# Side-chain replacements in a minibinder for a YokE-like PH domain

The target is a YokE-like PH domain-containing protein from Bacillaceae.

Target sequence: MNRKITLQQDENVLSSLTGLFESFDGMQNVYFGDLFLTNKRIFVVSNKLINVKVSLWFEGEKVGNVGHSKLIVGEHRITVRWTYKGNLHHFMKTFQQLNVNA

Starting binder: SLAELIAFGRYAARNYDDISAFLRQKLREIARAPVSDRKRRAVQRNIREVFTILDTGRAIDRAANQ

Predicted starting complex, target first:
């Protein structure tokens, strides 16, 4: 899987995961792919079979987490069910630290 | 790379039963969900695509172990 993402000028990837996750944005969907945590967004990239690319920008949104596996960005809720690559604990802690002061 | 494919295949094979059971439960849930037929079909398609990824990984694992 090609993990290229186009970052903004002042944007850096802080953590990433590959695995199976649920997304609840009015559709109860299940995805296998990548989550990229940057200083500005959660960027969702499917593998080649589920070719989906979605940005969940933090600016102007309510941001938080539930437990050790669920992220909230505005009306979107992402639950990580299985992790194939990456460290879920590190990802969630980084997300929490980044957004506690937002 | 070939090593990455083999590693994914092993992961998929190890977790096949649990993940497939989860996916089947999600298919049952969406079948009963109060959503439009269009939304239902879209969610079902996404879930079936995840099944395809899982099945592909298991096939890779079987081939690597021949």
């Amino acid at each position: 899987m090609n993990r290229k993402i186009t970052l903004q000028q002042d944007e850096n990837v802080l953590s990433s995961l590959t695995g199976l996750f649920e997304s609840f944005d009015g559709m109860q969907n299940v995805y296998f792919g990548d989550l990229f945590l940057t200083n500005k967004r959660i960027f969702v990239v499917s593998n080649k079979l589920i070719n989906v690319k979605v940005s969940l920008w933090f600016e102007g949104e309510k941001v938080g987490n539930v437990g050790h596996s669920k992220l909230i960005v505005g009306e979107h809720r992402i639950t990580v069910r299985w992790t194939y690559k990456g460290n879920l604990h590190h990802f969630m802690k980084t997300f929490q630290q980044l957004n506690v002061n937002a | 790379s070939l090593a990455e494919l083999i590693a994914f295949g092993r992961y998929a094979a190890r977790n096949y039963d649990d993940i497939s059971a989860f996916l089947r439960q999600k298919l049952r849930e969406i079948a009963r969900a109060p959503v439009s037929d269009r939304k239902r079909r879209a969610v079902q398609r996404n879930i079936r695509e995840v099944f395809t990824i899982l099945d592909t990984g298991r096939a890779i694992d079987r081939a690597a172990n021949q």

Every structure and outcome here comes from computational prediction, and none from a binding measurement.

## Helix faces against the target's strands

Q: Val50, on the binder's second helix, rests against the target's Tyr31. How does V50T compare with the starting design, which is the first incumbent?

A: It scores far below it, and the prediction finds no reliable placement for the binder. Threonine has nearly the shape of valine but trades a methyl group for a hydroxyl, so the likely cost is burying a polar group against a nonpolar surface.

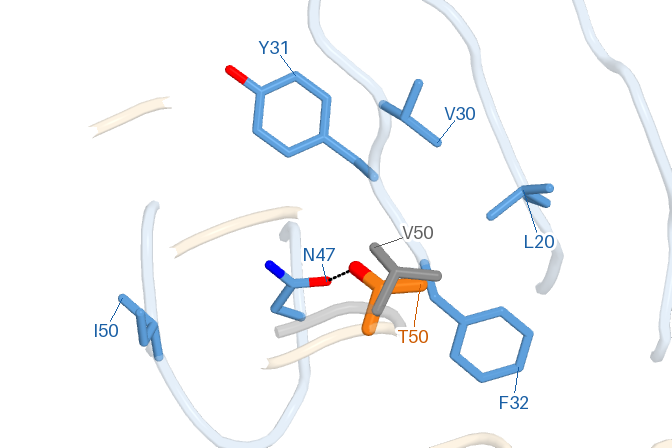
V50T, with the old side chain in gray, the new one in orange, and target residues including Val30, Tyr31 and Phe32 in blue. Only one of the repeated predictions is pictured each time, with dashes for its possible hydrogen bonds; the description keeps to bonds found in a majority of the models.

Q: On the binder's first helix, Ile19 touches the target's Trp82. What follows from making it aromatic with I19F?

A: Predicted binding is weaker. Phe19 still meets the tryptophan but finds no further partner, which suggests that the rigid ring adds bulk without improving the fit.

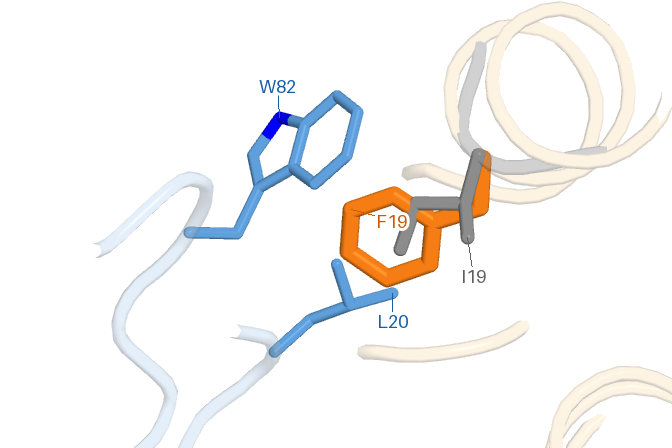
I19F beside the target's Leu20 and Trp82.

Q: The binder's Ile53, on the second helix, lies against target residues Phe32 and Asn47. What does I53R do?

A: Predicted affinity falls steeply, and the complex has no dependable geometry. Arginine probably brings charge to a spot where compact hydrocarbon suits the target's phenyl ring.

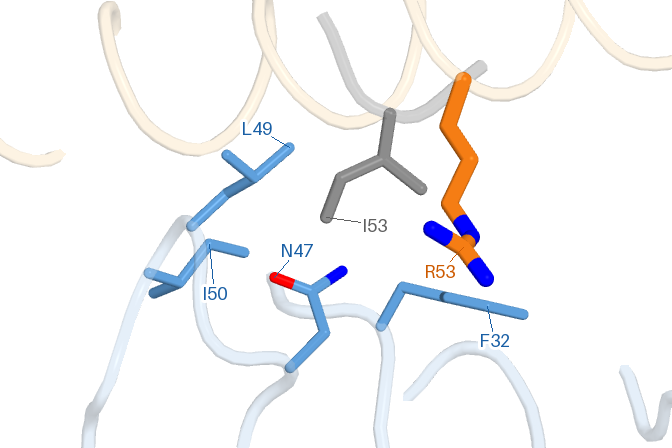
I53R with target residues Phe32, Asn47, Leu49 and Ile50.

Q: Tyr11, in the binder's first helix, covers the target's Thr83 and Tyr84. How does Y11M fare?

A: This variant underperforms badly in silico, leaving the binder's position uncertain. Methionine is hydrophobic, but it lacks tyrosine's flat ring and hydroxyl, either of which may be needed along this target strand.

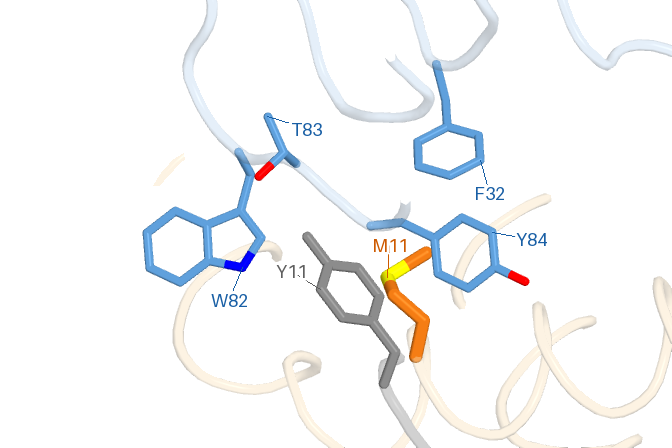
Y11M near the target's Phe32, Trp82, Thr83 and Tyr84.

Q: V50N puts an amide in place of the binder valine that contacts the target's Tyr31. What is the result?

A: The variant is predicted to bind much more weakly, with no trustworthy docking arrangement. Asparagine and threonine differ in shape but are both polar, strengthening the inference that this position needs a nonpolar side chain.

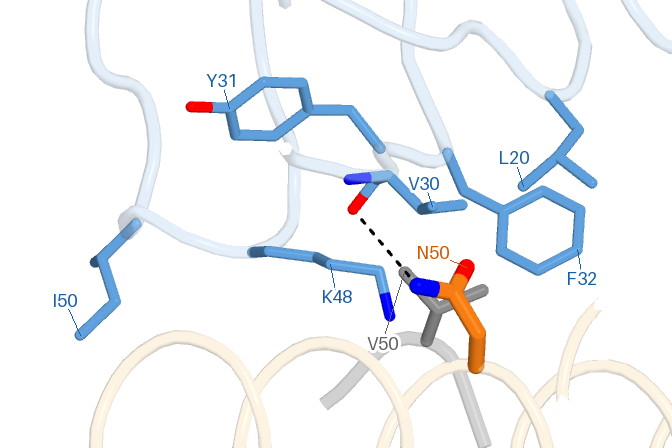
V50N among target residues including Val30, Tyr31 and Phe32.

Q: Y11V places a small, branched residue where the binder's tyrosine meets target Thr83 and Tyr84. How does it score?

A: It scores far below the incumbent, and no clear binding mode emerges. Since neither valine nor methionine can stand in for tyrosine, hydrophobicity alone seems insufficient here.

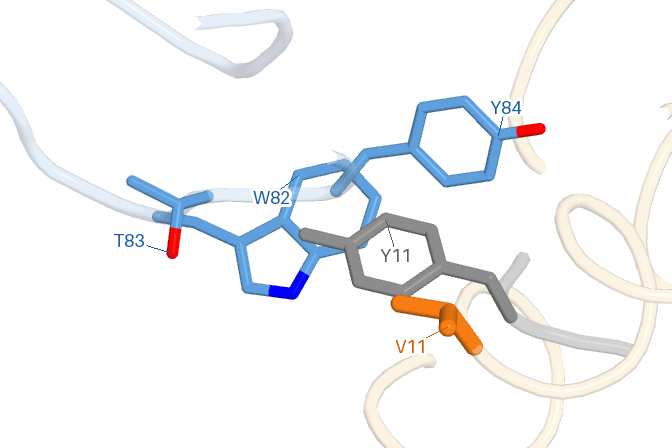
Y11V alongside the target's Trp82, Thr83 and Tyr84.

Q: Phe8, on the binder's first helix, nestles against the target's Phe32 and Tyr84 and makes a backbone hydrogen bond with the latter. What is the effect of F8V?

A: Predicted binding is much weaker, and the binder cannot be placed with confidence. Valine is probably too short to span the target rings as phenylalanine does.

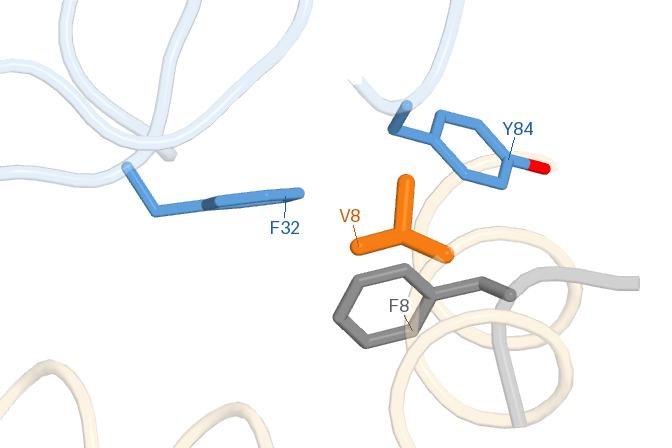
F8V with the target's Phe32 and Tyr84.

Q: I53W enlarges the binder side chain that touches target Phe32 and Asn47. What happens to predicted affinity?

A: It falls, so the starting design remains the incumbent. Trp53 contacts the target's Asn47 and Lys48 and hydrogen bonds to the Asn47 backbone, but it no longer touches Phe32. The new hydrogen bond apparently does not make up for isoleucine's fit.

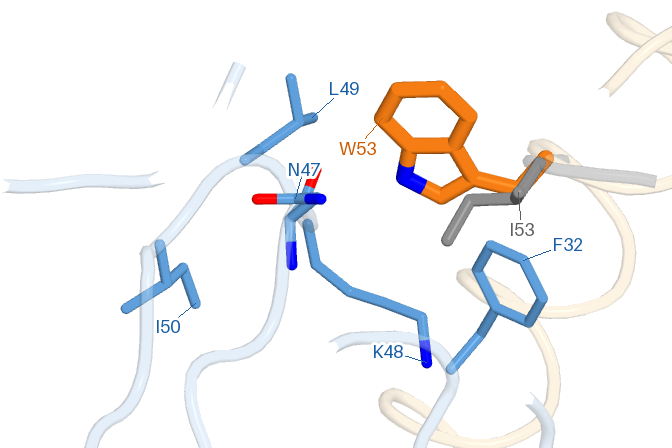
I53W beside target residues including Phe32, Asn47 and Lys48.

## Along the first helix

Q: Leu5, near the binder's N-terminus, has no lasting contact with the target. What does L5E do?

A: The variant scores far above the starting design and becomes the incumbent. Glu5 makes no steady target contact either. Elsewhere, however, the binder's Asn46 gains hydrogen bonds to target Asn47 and the backbone of target Val30, while the binder's Val50 reaches target Phe32.

No direct contact at position 5 explains the result. Glutamate often stabilizes the start of a helix and tolerates solvent better than leucine, so it may help through the binder's own fold.

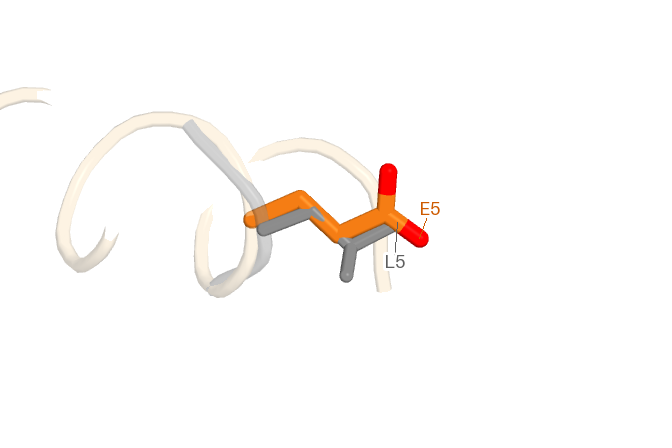
L5E, with no target residue near enough to be drawn.

Q: With Glu5 carried forward, I19M gives the binder an unbranched side chain where isoleucine touches the target's Trp82. How does it compare?

A: It is predicted to bind more tightly, and the incumbent now carries both L5E and I19M. Met19 keeps the contact with target Trp82 and also reaches Leu20, plausibly because its flexible chain can extend where isoleucine and phenylalanine do not.

Other binder residues adjust. Ile53 picks up target Lys48, Phe22 leaves target Val30, and Asn46 loses its newly gained hydrogen bonds, which therefore seem dispensable.

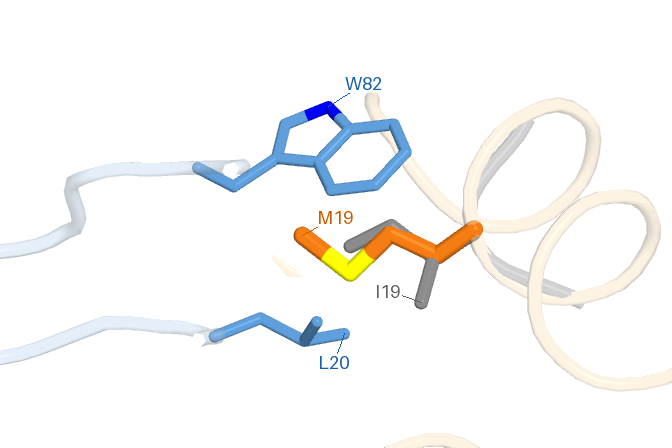
I19M next to the target's Leu20 and Trp82.

Q: F8Q substitutes a polar amide for the binder ring that sits against target Phe32 and Tyr84. Where does this variant stand?

A: It lands far below the incumbent in silico, without a credible bound arrangement. Glutamine is longer than valine, yet neither offers a broad aromatic face, which this target patch appears to favor.

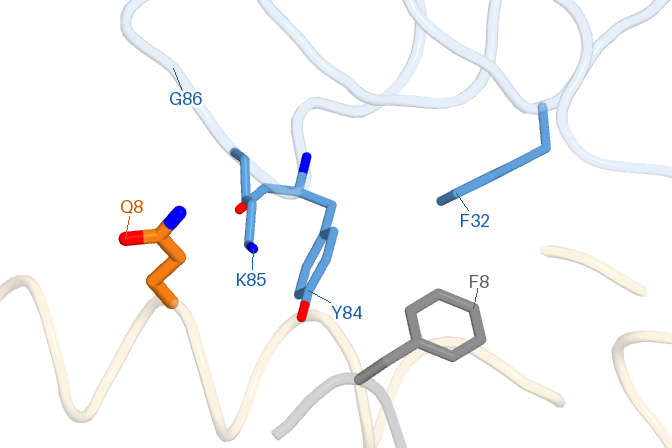
F8Q overlaid on the earlier design's pose, with target residues Phe32, Tyr84, Lys85 and Gly86.

## The second helix and the neighboring target loop

Q: In the incumbent, the binder's Ile53 now touches target Phe32 and Lys48. What does I53W do in this setting?

A: Predicted affinity falls sharply. This time Trp53 retains target Phe32 but not Lys48. The binder's Asn15 gains a hydrogen bond to target Trp82, while its Glu49 parts from target Ile50 and its Val50 from target Tyr31. In both settings, tryptophan seems too bulky to reproduce isoleucine's fit, and here it may displace the helix.

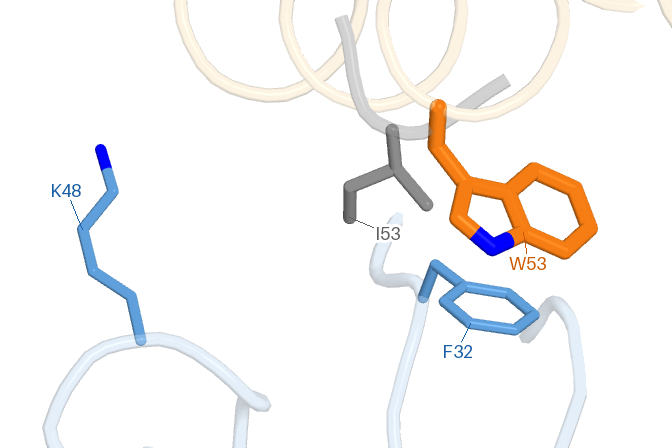
I53W with the target's Phe32 and Lys48.

Q: The binder's Ala42 only grazes the target's Asn29. What comes of A42E?

A: Predicted binding is essentially unchanged, and the incumbent keeps alanine. Glu42 likewise just brushes that asparagine, and the binder's Glu49 loses its contact with target Ile50. At this edge of the interface, the added charge can probably stay in water.

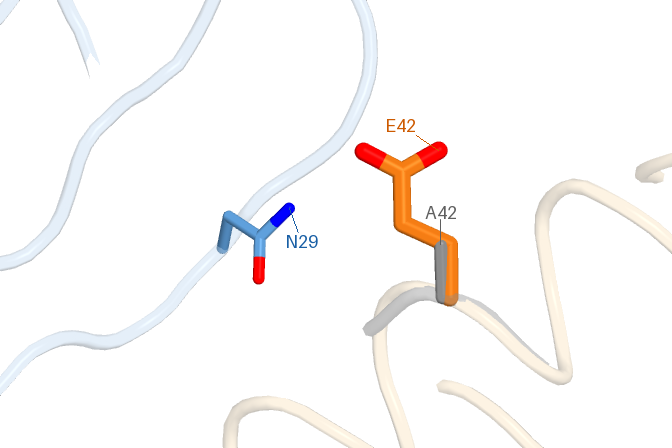
A42E near the target's Asn29.

Q: The binder's Ile47 leans on the target's Val30. How does I47R perform?

A: It greatly underperforms the incumbent in silico, and the prediction does not settle on a complex. The replacement likely disrupts a close hydrocarbon contact with a long side chain whose charge is costly to bury.

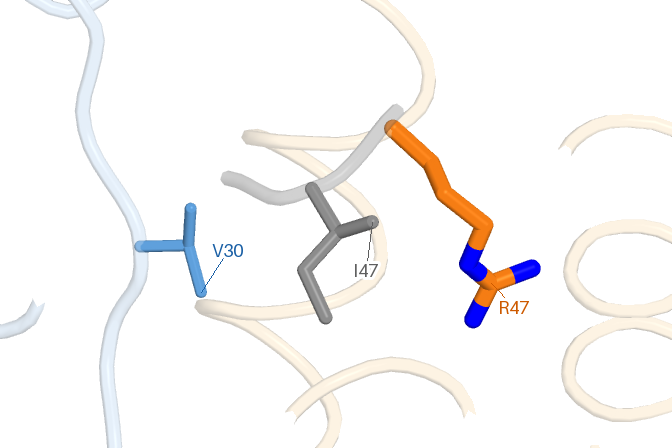
I47R superimposed on the earlier design's pose, beside the target's Val30.

Q: The binder's Glu49 lies against Ile50 in a target loop. What happens when E49G removes its side chain?

A: The variant scores about level with the incumbent and is not carried forward. Gly49 makes only glancing contact with target Leu49 and Ile50. The binder's Thr52 now meets target Leu49 and its Phe22 regains target Val30, while its Ile53 loses target Lys48. Either the glutamate contributes little, or these shifts compensate for its removal.

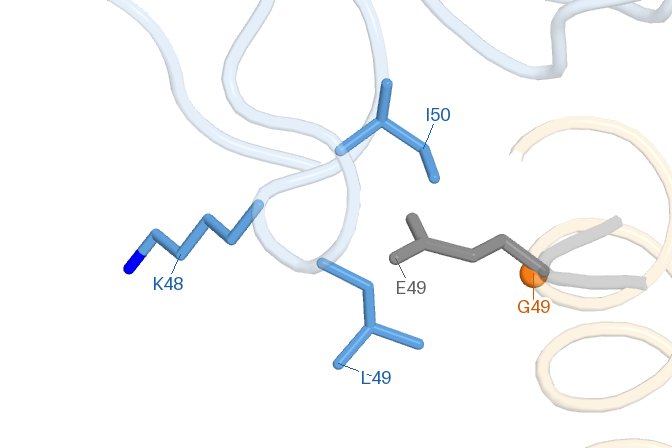
E49G alongside target residues Lys48, Leu49 and Ile50.

## Around the target's Trp82 and Phe32

Q: Asp18, on the binder's first helix, has only a faint contact with the target's Trp82. What does the hydrophobic replacement D18I do?

A: Predicted binding is far weaker, and the binder's placement becomes unreliable. So marginal a contact does not explain the loss. Aspartate may instead support the binder's local structure or keep an exposed surface polar.

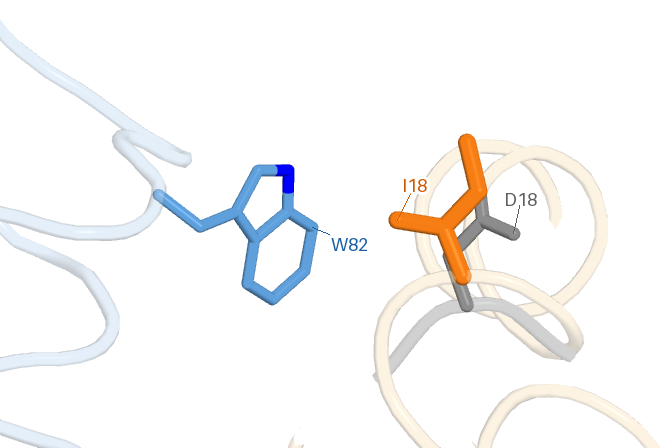
D18I beside the target's Trp82.

Q: I53D puts a short acidic residue where the binder's isoleucine meets target Phe32 and Lys48. How does the prediction respond?

A: Predicted affinity drops a long way, with no well-defined complex. A salt bridge to the lysine is conceivable, but placing a carboxylate against the phenyl ring probably costs more. Together with arginine and tryptophan, this points to a need for a moderately sized nonpolar residue.

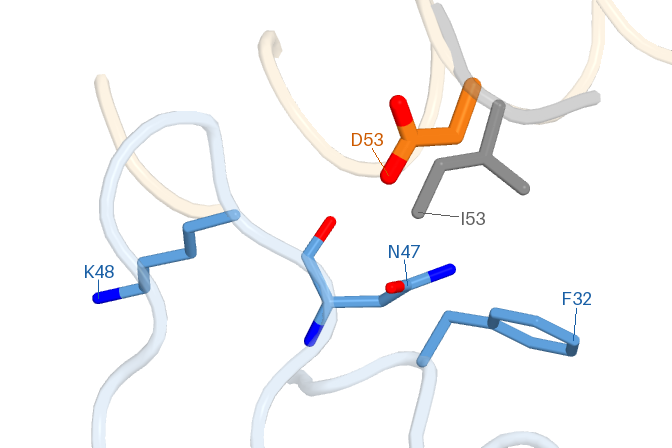
I53D with the target's Phe32, Asn47 and Lys48.

Q: Phe22, on the binder's first helix, sits among target residues Leu20, Glu22, Arg81 and Trp82. What is the outcome of F22L?

A: The variant scores far below the incumbent and yields no convincing bound position. Leucine preserves hydrophobic character but presumably cannot cover this broad patch as the ring does.

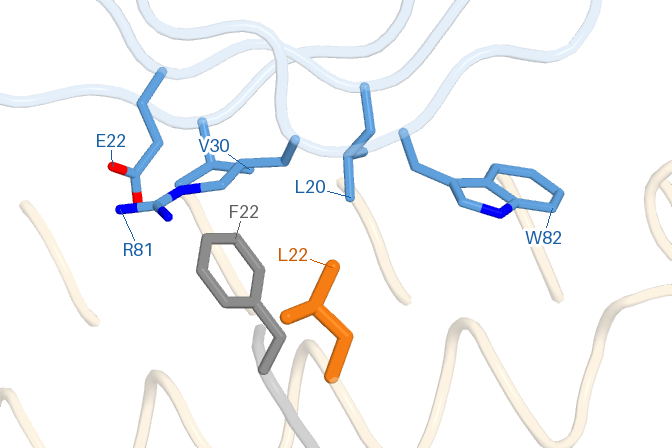
F22L among the target's Leu20, Glu22, Val30, Arg81 and Trp82.

Q: The binder's Met19 spans target Leu20 and Trp82. How does M19L, a replacement of similar volume, compare?

A: It is predicted to bind much more weakly, so methionine stays. Leu19 touches target Trp82 but misses Leu20, and the binder's Val50 loses target Tyr31. Of the residues tried here, only methionine reaches Leu20, suggesting that reach and flexibility matter more than volume.

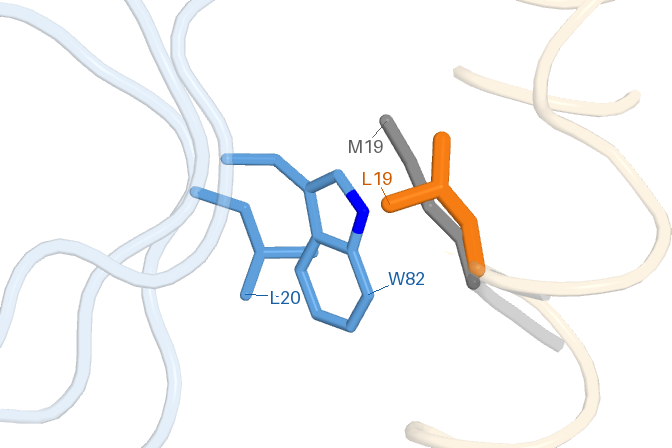
M19L next to target residues Leu20 and Trp82.

## The whole interface

The best design carries L5E and I19M. It scores far above the starting design, and its interface is predicted with confidence.

Final binder: SLAEEIAFGRYAARNYDDMSAFLRQKLREIARAPVSDRKRRAVQRNIREVFTILDTGRAIDRAANQ

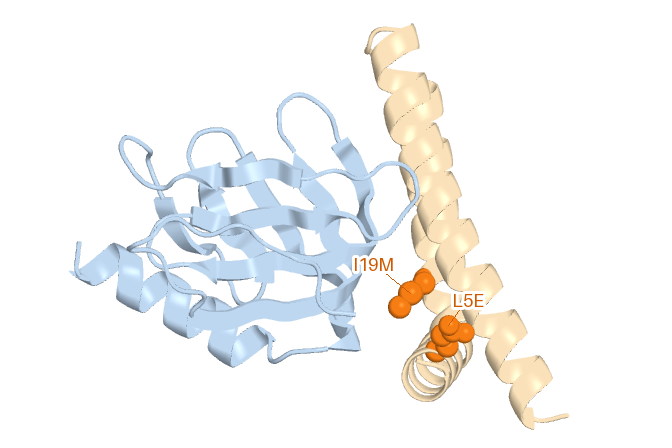
The final complex, with the target in pale blue, the binder in pale orange, and the side chains changed by L5E and I19M as orange spheres.

On the binder's first helix, the predictions favor aromatic side chains against the target's strands. Phe8 meets target Phe32 and Tyr84. Tyr11 touches those same rings and target Thr83, hydrogen bonding to the threonine's backbone. Phe22 covers the patch around target Leu20 and Trp82, where a flexible methionine is preferred at binder position 19. Away from the target, glutamate is strongly favored over leucine at position 5.

On the second helix, the predictions favor compact hydrocarbon at binder positions 47, 50 and 53, facing the target strand from Val30 to Phe32. The modelled interface also includes a salt bridge from binder Lys26 to target Glu22 and a hydrogen bond from binder Asn46 to target Asn29, though no variant tests either directly. Binder positions 42 and 49 each tolerate the replacement tried.

For strong predicted binding, avoid removing the binder's rings at 8, 11 and 22, introducing polarity or charge at 47, 50 and 53, or enlarging 53 to tryptophan. The predictions also disfavor branched or aromatic residues at 19, and isoleucine in place of Asp18, however little that aspartate touches the target.